# Substitutions at the interface of a nanobody against a Bacillota metallopeptidase-family protein

The target was a metallopeptidase-family protein from Bacillota, possibly one domain of a longer chain. The binder was a nanobody of 115 residues, numbered sequentially along the chain shown.

Target sequence: MEYDRFQEILQEEAEKIPEKFYEGLNGGVIISEETKLSPYAQNNDLYIAGQYLHSYQMGKQIVIYYGSMMRLFGYLDDEGMRREIARVLRHELKHHIEGRAGIRSLEKWDEEQIAAYLQRGLCAERKREK

Starting design: EVQLVESGGGLVQAGESLRLSCAASGSTLRISTAGWYRQPPGKQREGVAAIKSDGSTNYAESVKGRFAISKANAKNTVYLQMNSLRPEDTAVYYCKVVQLGRSYWGQGTQVTVSS

Computed backbone of the complex, before any changes:
Amino acid sequence: MEYDRFQEILQEEAEKIPEKFYEGLNGGVIISEETKLSPYAQNNDLYIAGQYLHSYQMGKQIVIYYGSMMRLFGYLDDEGMRREIARVLRHELKHHIEGRAGIRSLEKWDEEQIAAYLQRGLCAERKREK
Amino acid sequence: EVQLVESGGGLVQAGESLRLSCAASGSTLRISTAGWYRQPPGKQREGVAAIKSDGSTNYAESVKGRFAISKANAKNTVYLQMNSLRPEDTAVYYCKVVQLGRSYWGQGTQVTVSS
Repeated sequence: MEYDRFQEILQEEAEKIPEKFYEGLNGGVIISEETKLSPYAQNNDLYIAGQYLHSYQMGKQIVIYYGSMMRLFGYLDDEGMRREIARVLRHELKHHIEGRAGIRSLEKWDEEQIAAYLQRGLCAERKREK
Repeated sequence: EVQLVESGGGLVQAGESLRLSCAASGSTLRISTAGWYRQPPGKQREGVAAIKSDGSTNYAESVKGRFAISKANAKNTVYLQMNSLRPEDTAVYYCKVVQLGRSYWGQGTQVTVSS
């Protein structure tokens, strides 16, 4: 799937989610051309499809990795890819929504849980064989 | 930077028509939701019409059958055709564009409908 077609589909799927769910996502949704391998990959077959990030400069943002999506799902037709794009987008947006809610309904947090929270946006997917 | 410039507002009599334009720069309307909102005097801003990136449209109930939203992707411009105008359509009309979770607003154009 070409990048421009991927971008069109991502926008269409983003439009299906009520605008209120994007509140506080001040960096928006970014498409990266990177093929992002998980740091936990043993056989170069575990890719990160999306991330929920908090950066000093961009604030809160979602990154969708086009290169990873092509490696993971490039064998699918347009509608198959659309379903995977929508799934990854909703997964990362769920992390954003949980972050907003978690501030008020906290059980105890420590540095380990804060680190896990910051990595929660990592969507590692195993590349399908055959 | 995304910039939105509205034009086409003015003073008209009830029953007349106006066409609003919103020229976008720094963003491509082909991959955006574009829409029109209005703020009547002394009231809160309300949605009027929207056109999604796939061309599908939505309208406020009060304007259905009278107003039509369209876009020209080649000109990066969204339009609002307003027919059979009524005094209650008097408002400042704002263009809004949403792209990948980010919203952008124009500065507004005044529409005044006299009876």

All structures, and all changes in binding, were computed; none was measured.

In its modelled pose, the starting design lay across a helical surface of the target rich in acidic side chains, with CDR3 reaching a neighboring loop and strand. In CDR1, binder R30 formed a salt bridge with target E8, I31 packed against Q7 and E8, and T33 hydrogen-bonded to E15 through both backbone and side chain. In CDR2, K52 packed against E15, and S53 also hydrogen-bonded to it through backbone and side chain. In CDR3, K96 formed a salt bridge with E19, S103 hydrogen-bonded to E19, and the backbone of V98 hydrogen-bonded to Q11. L100 packed among L10, Q11 and V29, with backbone hydrogen bonds to Q11 and V29, while R102 lay against G27 and G28.

Each variant below was compared with the working design, meaning the best design up to that point.

## R102D

The first substitution was R to D at position 102, in CDR3. The arginine's long side chain packed against G27 and G28 in the target's loop.

The variant came out far behind in the prediction, and R102 was kept. The model no longer placed the binder reliably, so no new contacts could be read. Aspartate is much shorter than arginine, and probably could not cover the two glycines as well.

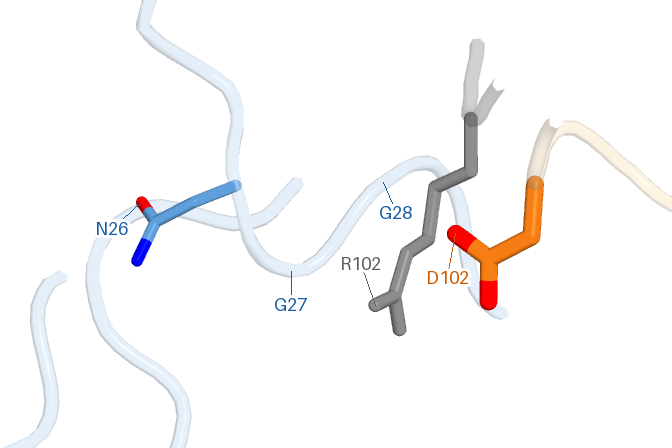
R102D, laid onto the earlier design's pose, with target residues N26, G27 and G28. Dashes in these pictures mark polar contacts in a single prediction; some don't hold up in repeat predictions, and the text doesn't count them.

## I31H and T33S

Two CDR1 substitutions were combined: I to H at position 31 and T to S at position 33. I31 packed against target Q7 and E8, and T33 made backbone and side-chain hydrogen bonds to E15.

The pair was predicted to bind more tightly, and both substitutions entered the working design. H31 kept the packing on Q7 and E8 and added a hydrogen bond to D4. R30 moved its salt bridge from E8 to D4. S33 packed on E15 without the earlier hydrogen bonds, and K52 lost its packing there. The polar ring of histidine probably suited this acidic edge better than a purely hydrophobic side chain, though the two substitutions were not separated.

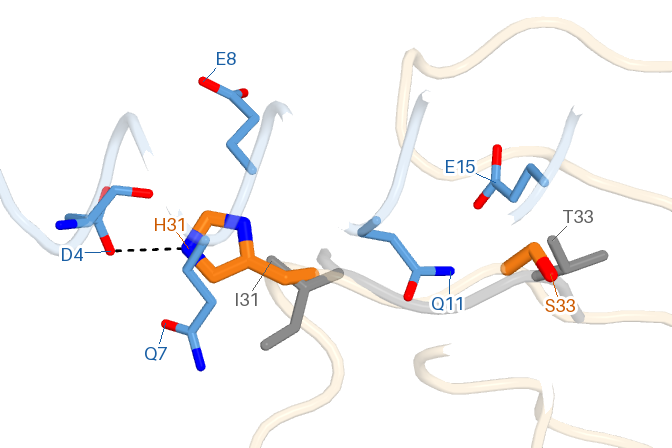
I31H and T33S, with target residues D4, Q7, E8, Q11 and E15.

## S53P and R102N

The next variant changed S to P at position 53, in CDR2, and R to N at position 102. S53 held target E15 through backbone and side-chain hydrogen bonds; R102 now made only slight contact with N26, G27 and G28.

A large predicted loss followed, and neither substitution was carried forward. The binder's placement became uncertain. Proline lacks serine's hydroxyl group and restricts the backbone, so the link to E15 may have suffered, but the shorter side chain at position 102 could equally have contributed.

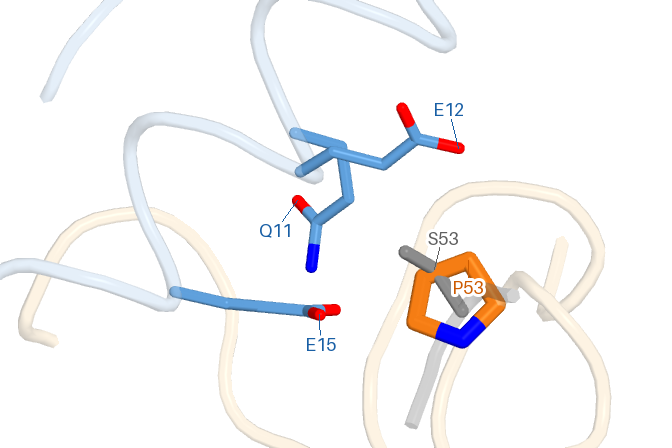
S53P, laid onto the earlier design's pose, with target residues Q11, E12 and E15.

## S33N and R102A

Here S became N at position 33 and R became A at position 102. S33 packed against target E15, while R102 lightly touched N26, G27 and G28.

This variant was predicted to bind much more weakly, so the working design stood. With no dependable pose, its contacts could not be compared. Asparagine is bulkier than serine and alanine far smaller than arginine; either change in size might have disturbed the fit.

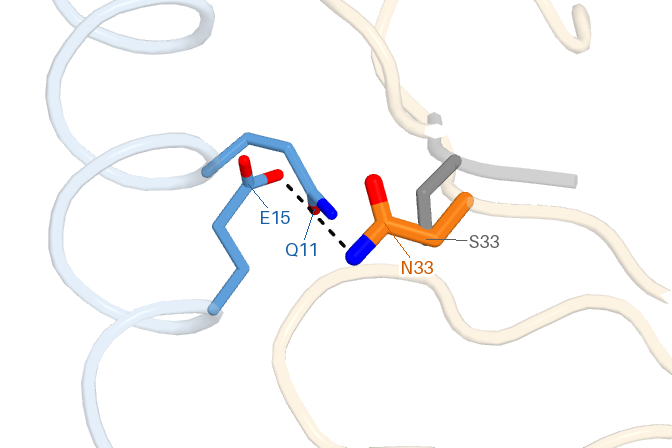
S33N, with target residues Q11 and E15.

## H31F and L100M

This pair replaced H with F at position 31 and L with M at position 100. H31 hydrogen-bonded to target D4 and packed on Q7 and E8. L100, in CDR3, packed among L10, Q11 and V29, and its backbone hydrogen-bonded to Q11.

The prediction put the variant far behind, and H31 and L100 stayed. The model gave no trustworthy arrangement for the new side chains. Phenylalanine keeps an aromatic ring but cannot hydrogen-bond to D4 through its side chain, which may be part of the explanation; the share due to methionine is unknown.

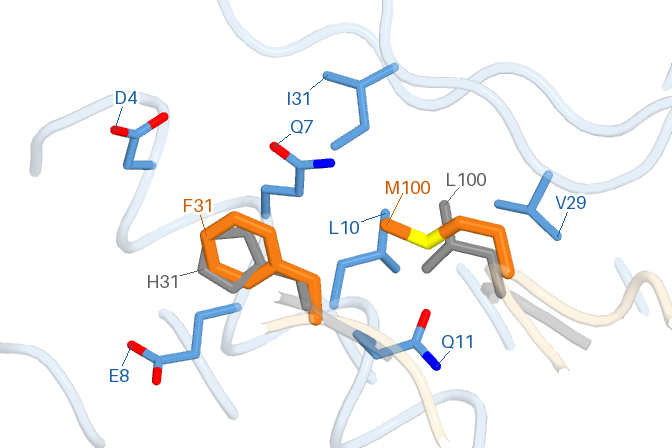
H31F and L100M, with target residues D4, Q7, E8, L10, Q11, V29 and I31.

## K52R

A single CDR2 substitution, K to R at position 52, kept the positive charge. K52 made only slight contact with target E15.

Even so, the predicted loss was large, and K52 was retained. The modelled interface was no longer well defined. Arginine is larger than lysine and may have fitted less well, but so slight a contact does not account for the size of the effect.

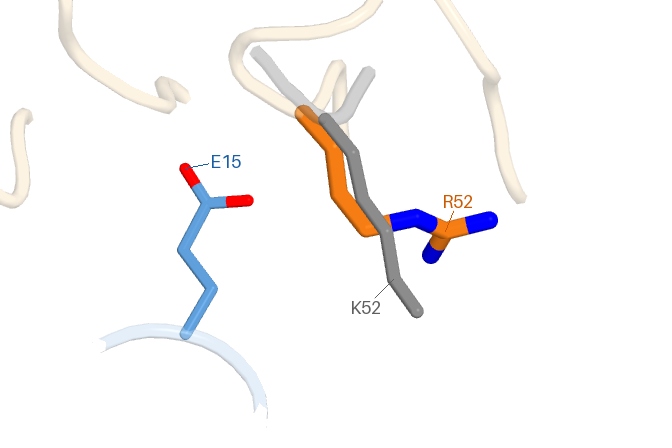
K52R, with target residue E15.

## Q99N and L100V

Two neighboring CDR3 residues changed together: Q to N at position 99 and L to V at position 100. Q99 brushed against target Q11, whereas L100 packed among L10, Q11 and V29 and made a backbone hydrogen bond to Q11.

The variant was predicted to weaken binding severely, and it was set aside. No reliable pose emerged. Both new side chains are shorter, and valine probably filled the hydrophobic contact less completely, although the pair leaves the cause unresolved.

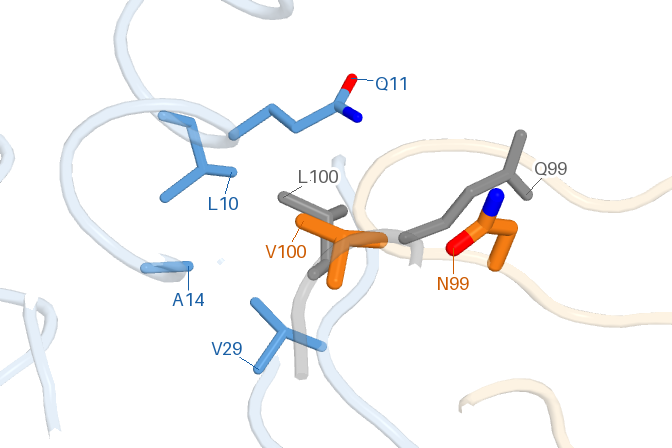
Q99N and L100V, with target residues L10, Q11, A14 and V29.

## S32Y and V98T

The next pair was S to Y at position 32, in CDR1, and V to T at position 98, in CDR3. S32 made slight contact with target Q11 and E15. V98 contributed a backbone hydrogen bond to Q11.

Together they gave a predicted gain, and both joined the working design. Y32 still only grazed Q11 and E15, and T98 kept the backbone hydrogen bond. Elsewhere, H31 now packed on Q11, and L100 gained packing on I31 and a backbone hydrogen bond with V29; S103 lost its hydrogen bond to E19. The direct contacts of the two new residues do not explain the gain, which may reflect these small shifts nearby.

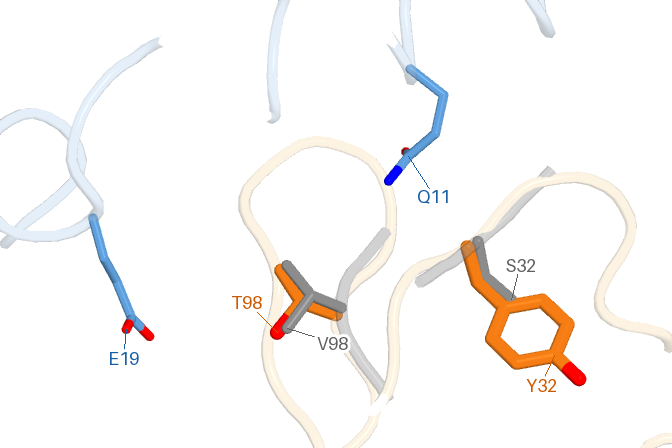
S32Y and V98T, with target residues Q11 and E19.

## Y32S

One substitution, Y to S at position 32, restored the starting residue there while leaving T98 in place. Y32 made slight contact with target Q11 and E15.

The variant was predicted to bind more weakly, by a plain rather than a large margin, so Y32 remained. S32 touched the same two residues just as lightly, but H31 no longer packed on Q11. Tyrosine's larger ring may have helped to support that neighboring contact. In this setting, then, Y32 itself was favored over serine.

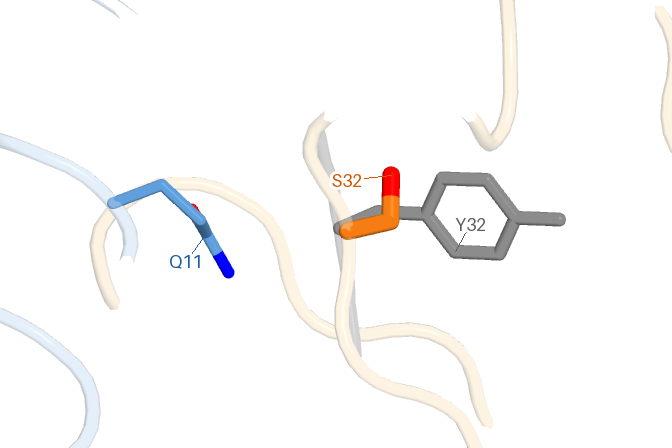
Y32S, with target residue Q11.

## R30L and Y32L

Both CDR1 substitutions introduced leucine, at positions 30 and 32. R30 formed a salt bridge with target D4, and Y32 lightly touched Q11 and E15.

Binding was predicted to weaken greatly, and R30 and Y32 were kept. The binder could not be placed with confidence. Leucine carries no charge and so cannot form a salt bridge with D4, a likely though unisolated contribution to the loss.

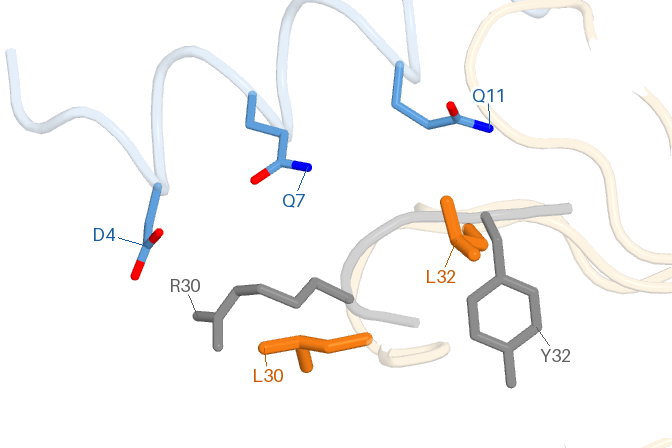
R30L and Y32L, with target residues D4, Q7 and Q11.

## R102D and S103T

R to D at position 102 returned, this time with S to T at position 103. R102 packed on target G27, and S103 made slight contact with E19.

The outcome was again a large predicted loss, and the working design did not change. The interface was too uncertain to read. The result agrees with that of R102D alone, where the shorter side chain probably covered the loop poorly; the effect of S103T remains unknown.

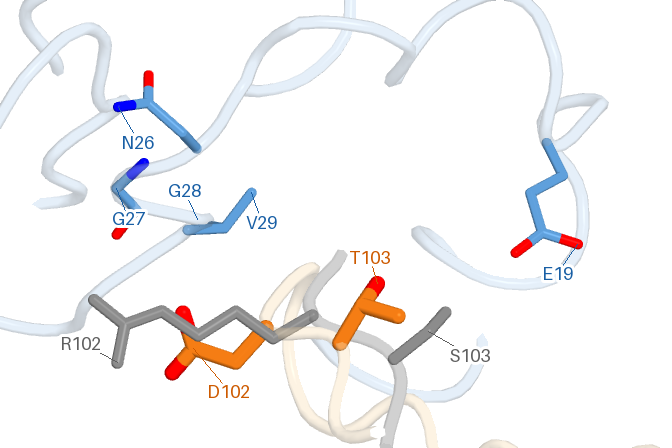
R102D and S103T, with target residues E19, N26, G27, G28 and V29.

## D54S and T98W

This variant combined D to S at position 54, in CDR2, with T to W at position 98. D54 had no steady contact with the target, and T98 made a backbone hydrogen bond to Q11.

It came out ahead in the prediction, and both substitutions were carried forward. W98 kept the backbone hydrogen bond and packed across Q11, A14, E15, E19 and Y22. S54 lightly touched E15, and K52 packed there again, while H31 lost its packing on Q11. The broad aromatic side chain probably helped by covering more of the helix surface, and removing a negative charge near E15 may also have helped.

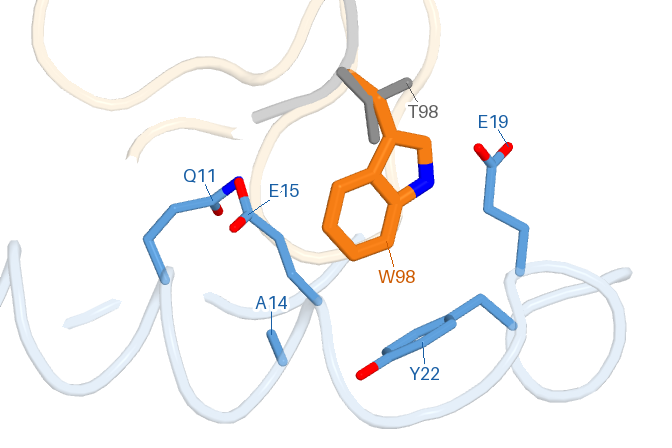
T98W, with target residues Q11, A14, E15, E19 and Y22.

## G101T and R102P

Two adjacent CDR3 residues were replaced: G with T at position 101 and R with P at position 102. G101 lay close to target Y22, L25 and G28 with only light contact, and R102 packed on G27 and G28.

The variant fell far behind in the prediction, leaving G101 and R102 in place. Its pose was not dependable. Threonine adds bulk where glycine had none, and proline loses arginine's reach; either could have upset the loop.

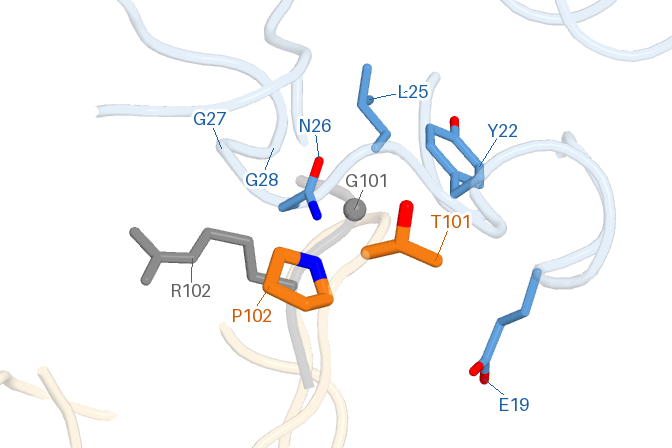
G101T and R102P, laid onto the earlier design's pose, with target residues E19, Y22, L25, N26, G27 and G28.

## S54E and W98E

Glutamate was introduced at both position 54 and position 98. S54 made slight contact with target E15; W98 packed on Q11, A14, E15, E19 and Y22 and hydrogen-bonded to Q11 through its backbone.

A severe predicted loss resulted, and S54 and W98 were retained. No settled interface was modelled. Two added negative charges close to E15 and E19 would be expected to cause repulsion, and the tryptophan's aromatic surface was lost as well.

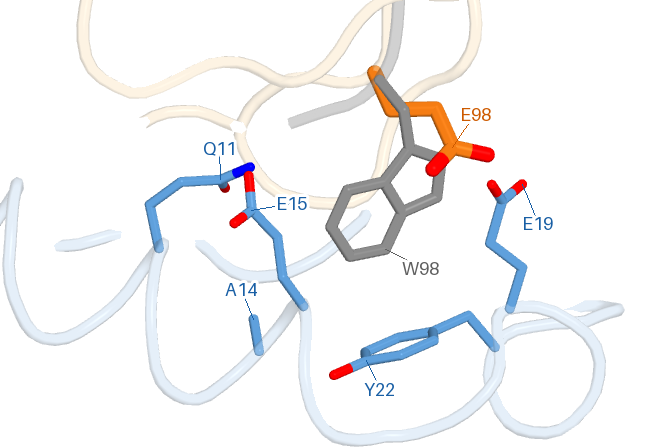
W98E, laid onto the earlier design's pose, with target residues Q11, A14, E15, E19 and Y22.

## H31I and W98K

H to I at position 31 restored the starting residue, and W to K at position 98 brought in a positive charge. H31 hydrogen-bonded to target D4 and packed on Q7 and E8, while W98 packed broadly on Q11, A14, E15, E19 and Y22.

This pair, too, was predicted to bind far more weakly, and it was not adopted. The new contacts could not be resolved. Lysine's charge might seem suited to E15 and E19, but it lacks tryptophan's broad aromatic surface; the loss of histidine's polar ring may also have mattered.

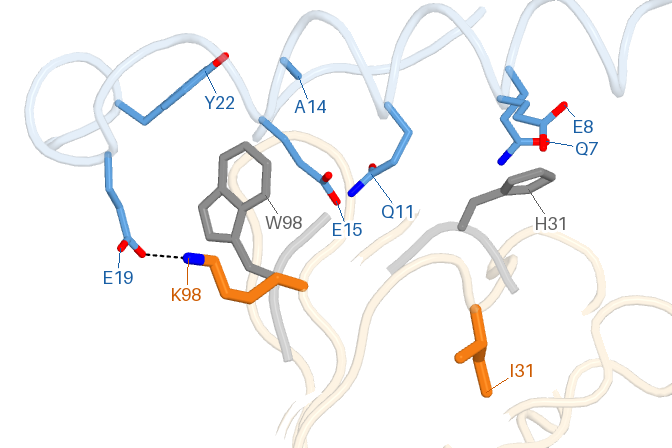
H31I and W98K, with target residues Q7, E8, Q11, A14, E15, E19 and Y22.

## R30K and L100V

R to K at position 30 preserved the positive charge, and L to V at position 100 shortened a hydrophobic side chain. R30 formed a salt bridge with target D4. L100 packed among L10, Q11, V29 and I31, with backbone hydrogen bonds to Q11 and V29.

The predicted loss was large, and both original residues stayed. The model did not settle on a pose. Valine's smaller side chain may have left the hydrophobic contact underfilled, but the contribution of R30K cannot be separated.

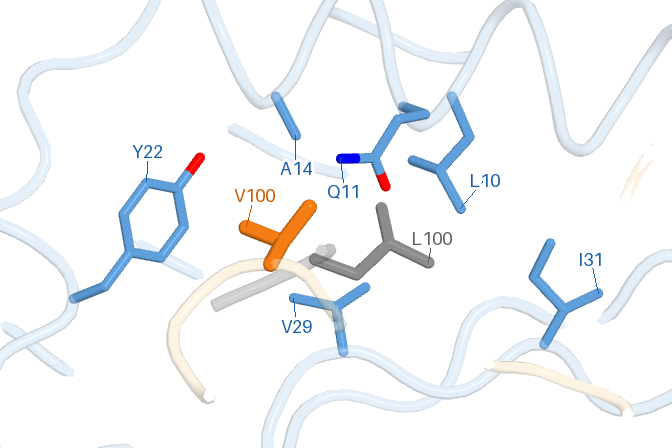
L100V, with target residues L10, Q11, A14, Y22, V29 and I31.

## K52Y and S53N

In CDR2, K became Y at position 52 and S became N at position 53. K52 packed on target E15, and S53 hydrogen-bonded to the same residue through backbone and side chain.

Binding was predicted to weaken sharply, so neither substitution was kept. The arrangement around E15 could no longer be trusted. Tyrosine removes a positive charge near an acidic residue, and asparagine is bulkier than serine; both are plausible causes.

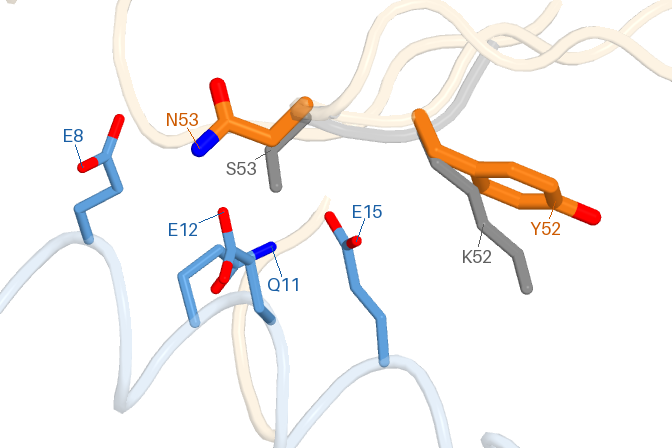
K52Y and S53N, laid onto the earlier design's pose, with target residues E8, Q11, E12 and E15.

## Y32T

Position 32 changed once more, from Y to T. Y32 made slight contact with target Q11 and E15.

The variant was predicted to strengthen binding, and T32 entered the working design. It touched the same two residues as lightly as before, while K52 lost its packing on E15. The listed contacts offer no clear reason for the gain.

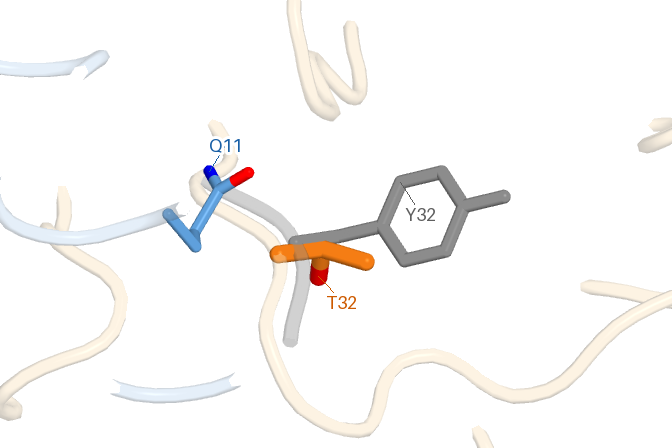
Y32T, with target residue Q11.

## The final design

The Y32T variant was the best design overall. Relative to the start it carried I31H, S32T, T33S, D54S and V98W, and its predicted gain over the starting design was large.

Final design: EVQLVESGGGLVQAGESLRLSCAASGSTLRHTSAGWYRQPPGKQREGVAAIKSSGSTNYAESVKGRFAISKANAKNTVYLQMNSLRPEDTAVYYCKVWQLGRSYWGQGTQVTVSS

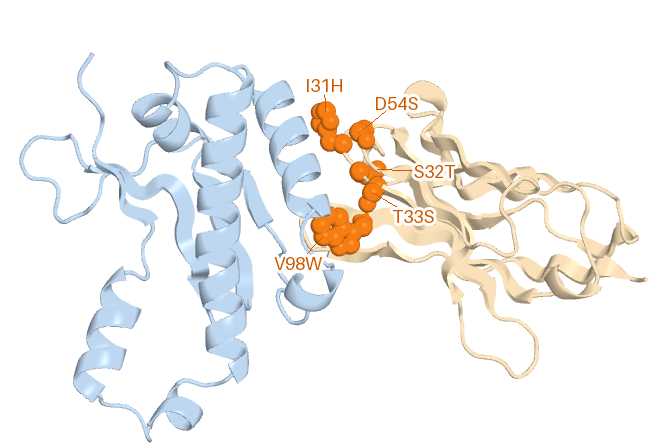
The whole final complex, with the target in pale blue, the binder in pale orange, and the side chains that differ from the start as orange spheres.

## What this target wants from a binder

The predictions favor a binder that meets the target's acidic helical surface with matched polar and positive groups, and anchors itself through a well-packed CDR3. At position 98, they favor a broad aromatic side chain: tryptophan covered Q11, A14, E15, E19 and Y22, while glutamate and lysine accompanied large losses, each alongside another substitution. At position 100, leucine filled the contact with L10, Q11 and V29; valine and methionine appeared only in losing pairs.

R102 is best kept against G27 and G28. Aspartate failed in the prediction even alone, and asparagine, alanine and proline fared no better in combination. In CDR1, the predictions favor histidine at position 31, near D4, Q7 and E8, and arginine at position 30, paired with D4, though neither was tested in isolation. A small serine at position 33 suits the space beside E15. Position 32 is subtler: tyrosine was preferred to serine before W98 was present, and threonine to tyrosine afterwards, without a clear explanation from contacts.

In CDR2, S53 is worth keeping for its hydrogen bonds to E15, and K52 should not be exchanged even for arginine. K96, never varied, held its salt bridge with E19 in the final model. Above all, the predictions advise against adding negative charge near E15 and E19, or trimming the side chains that pack on the helices and the glycine loop.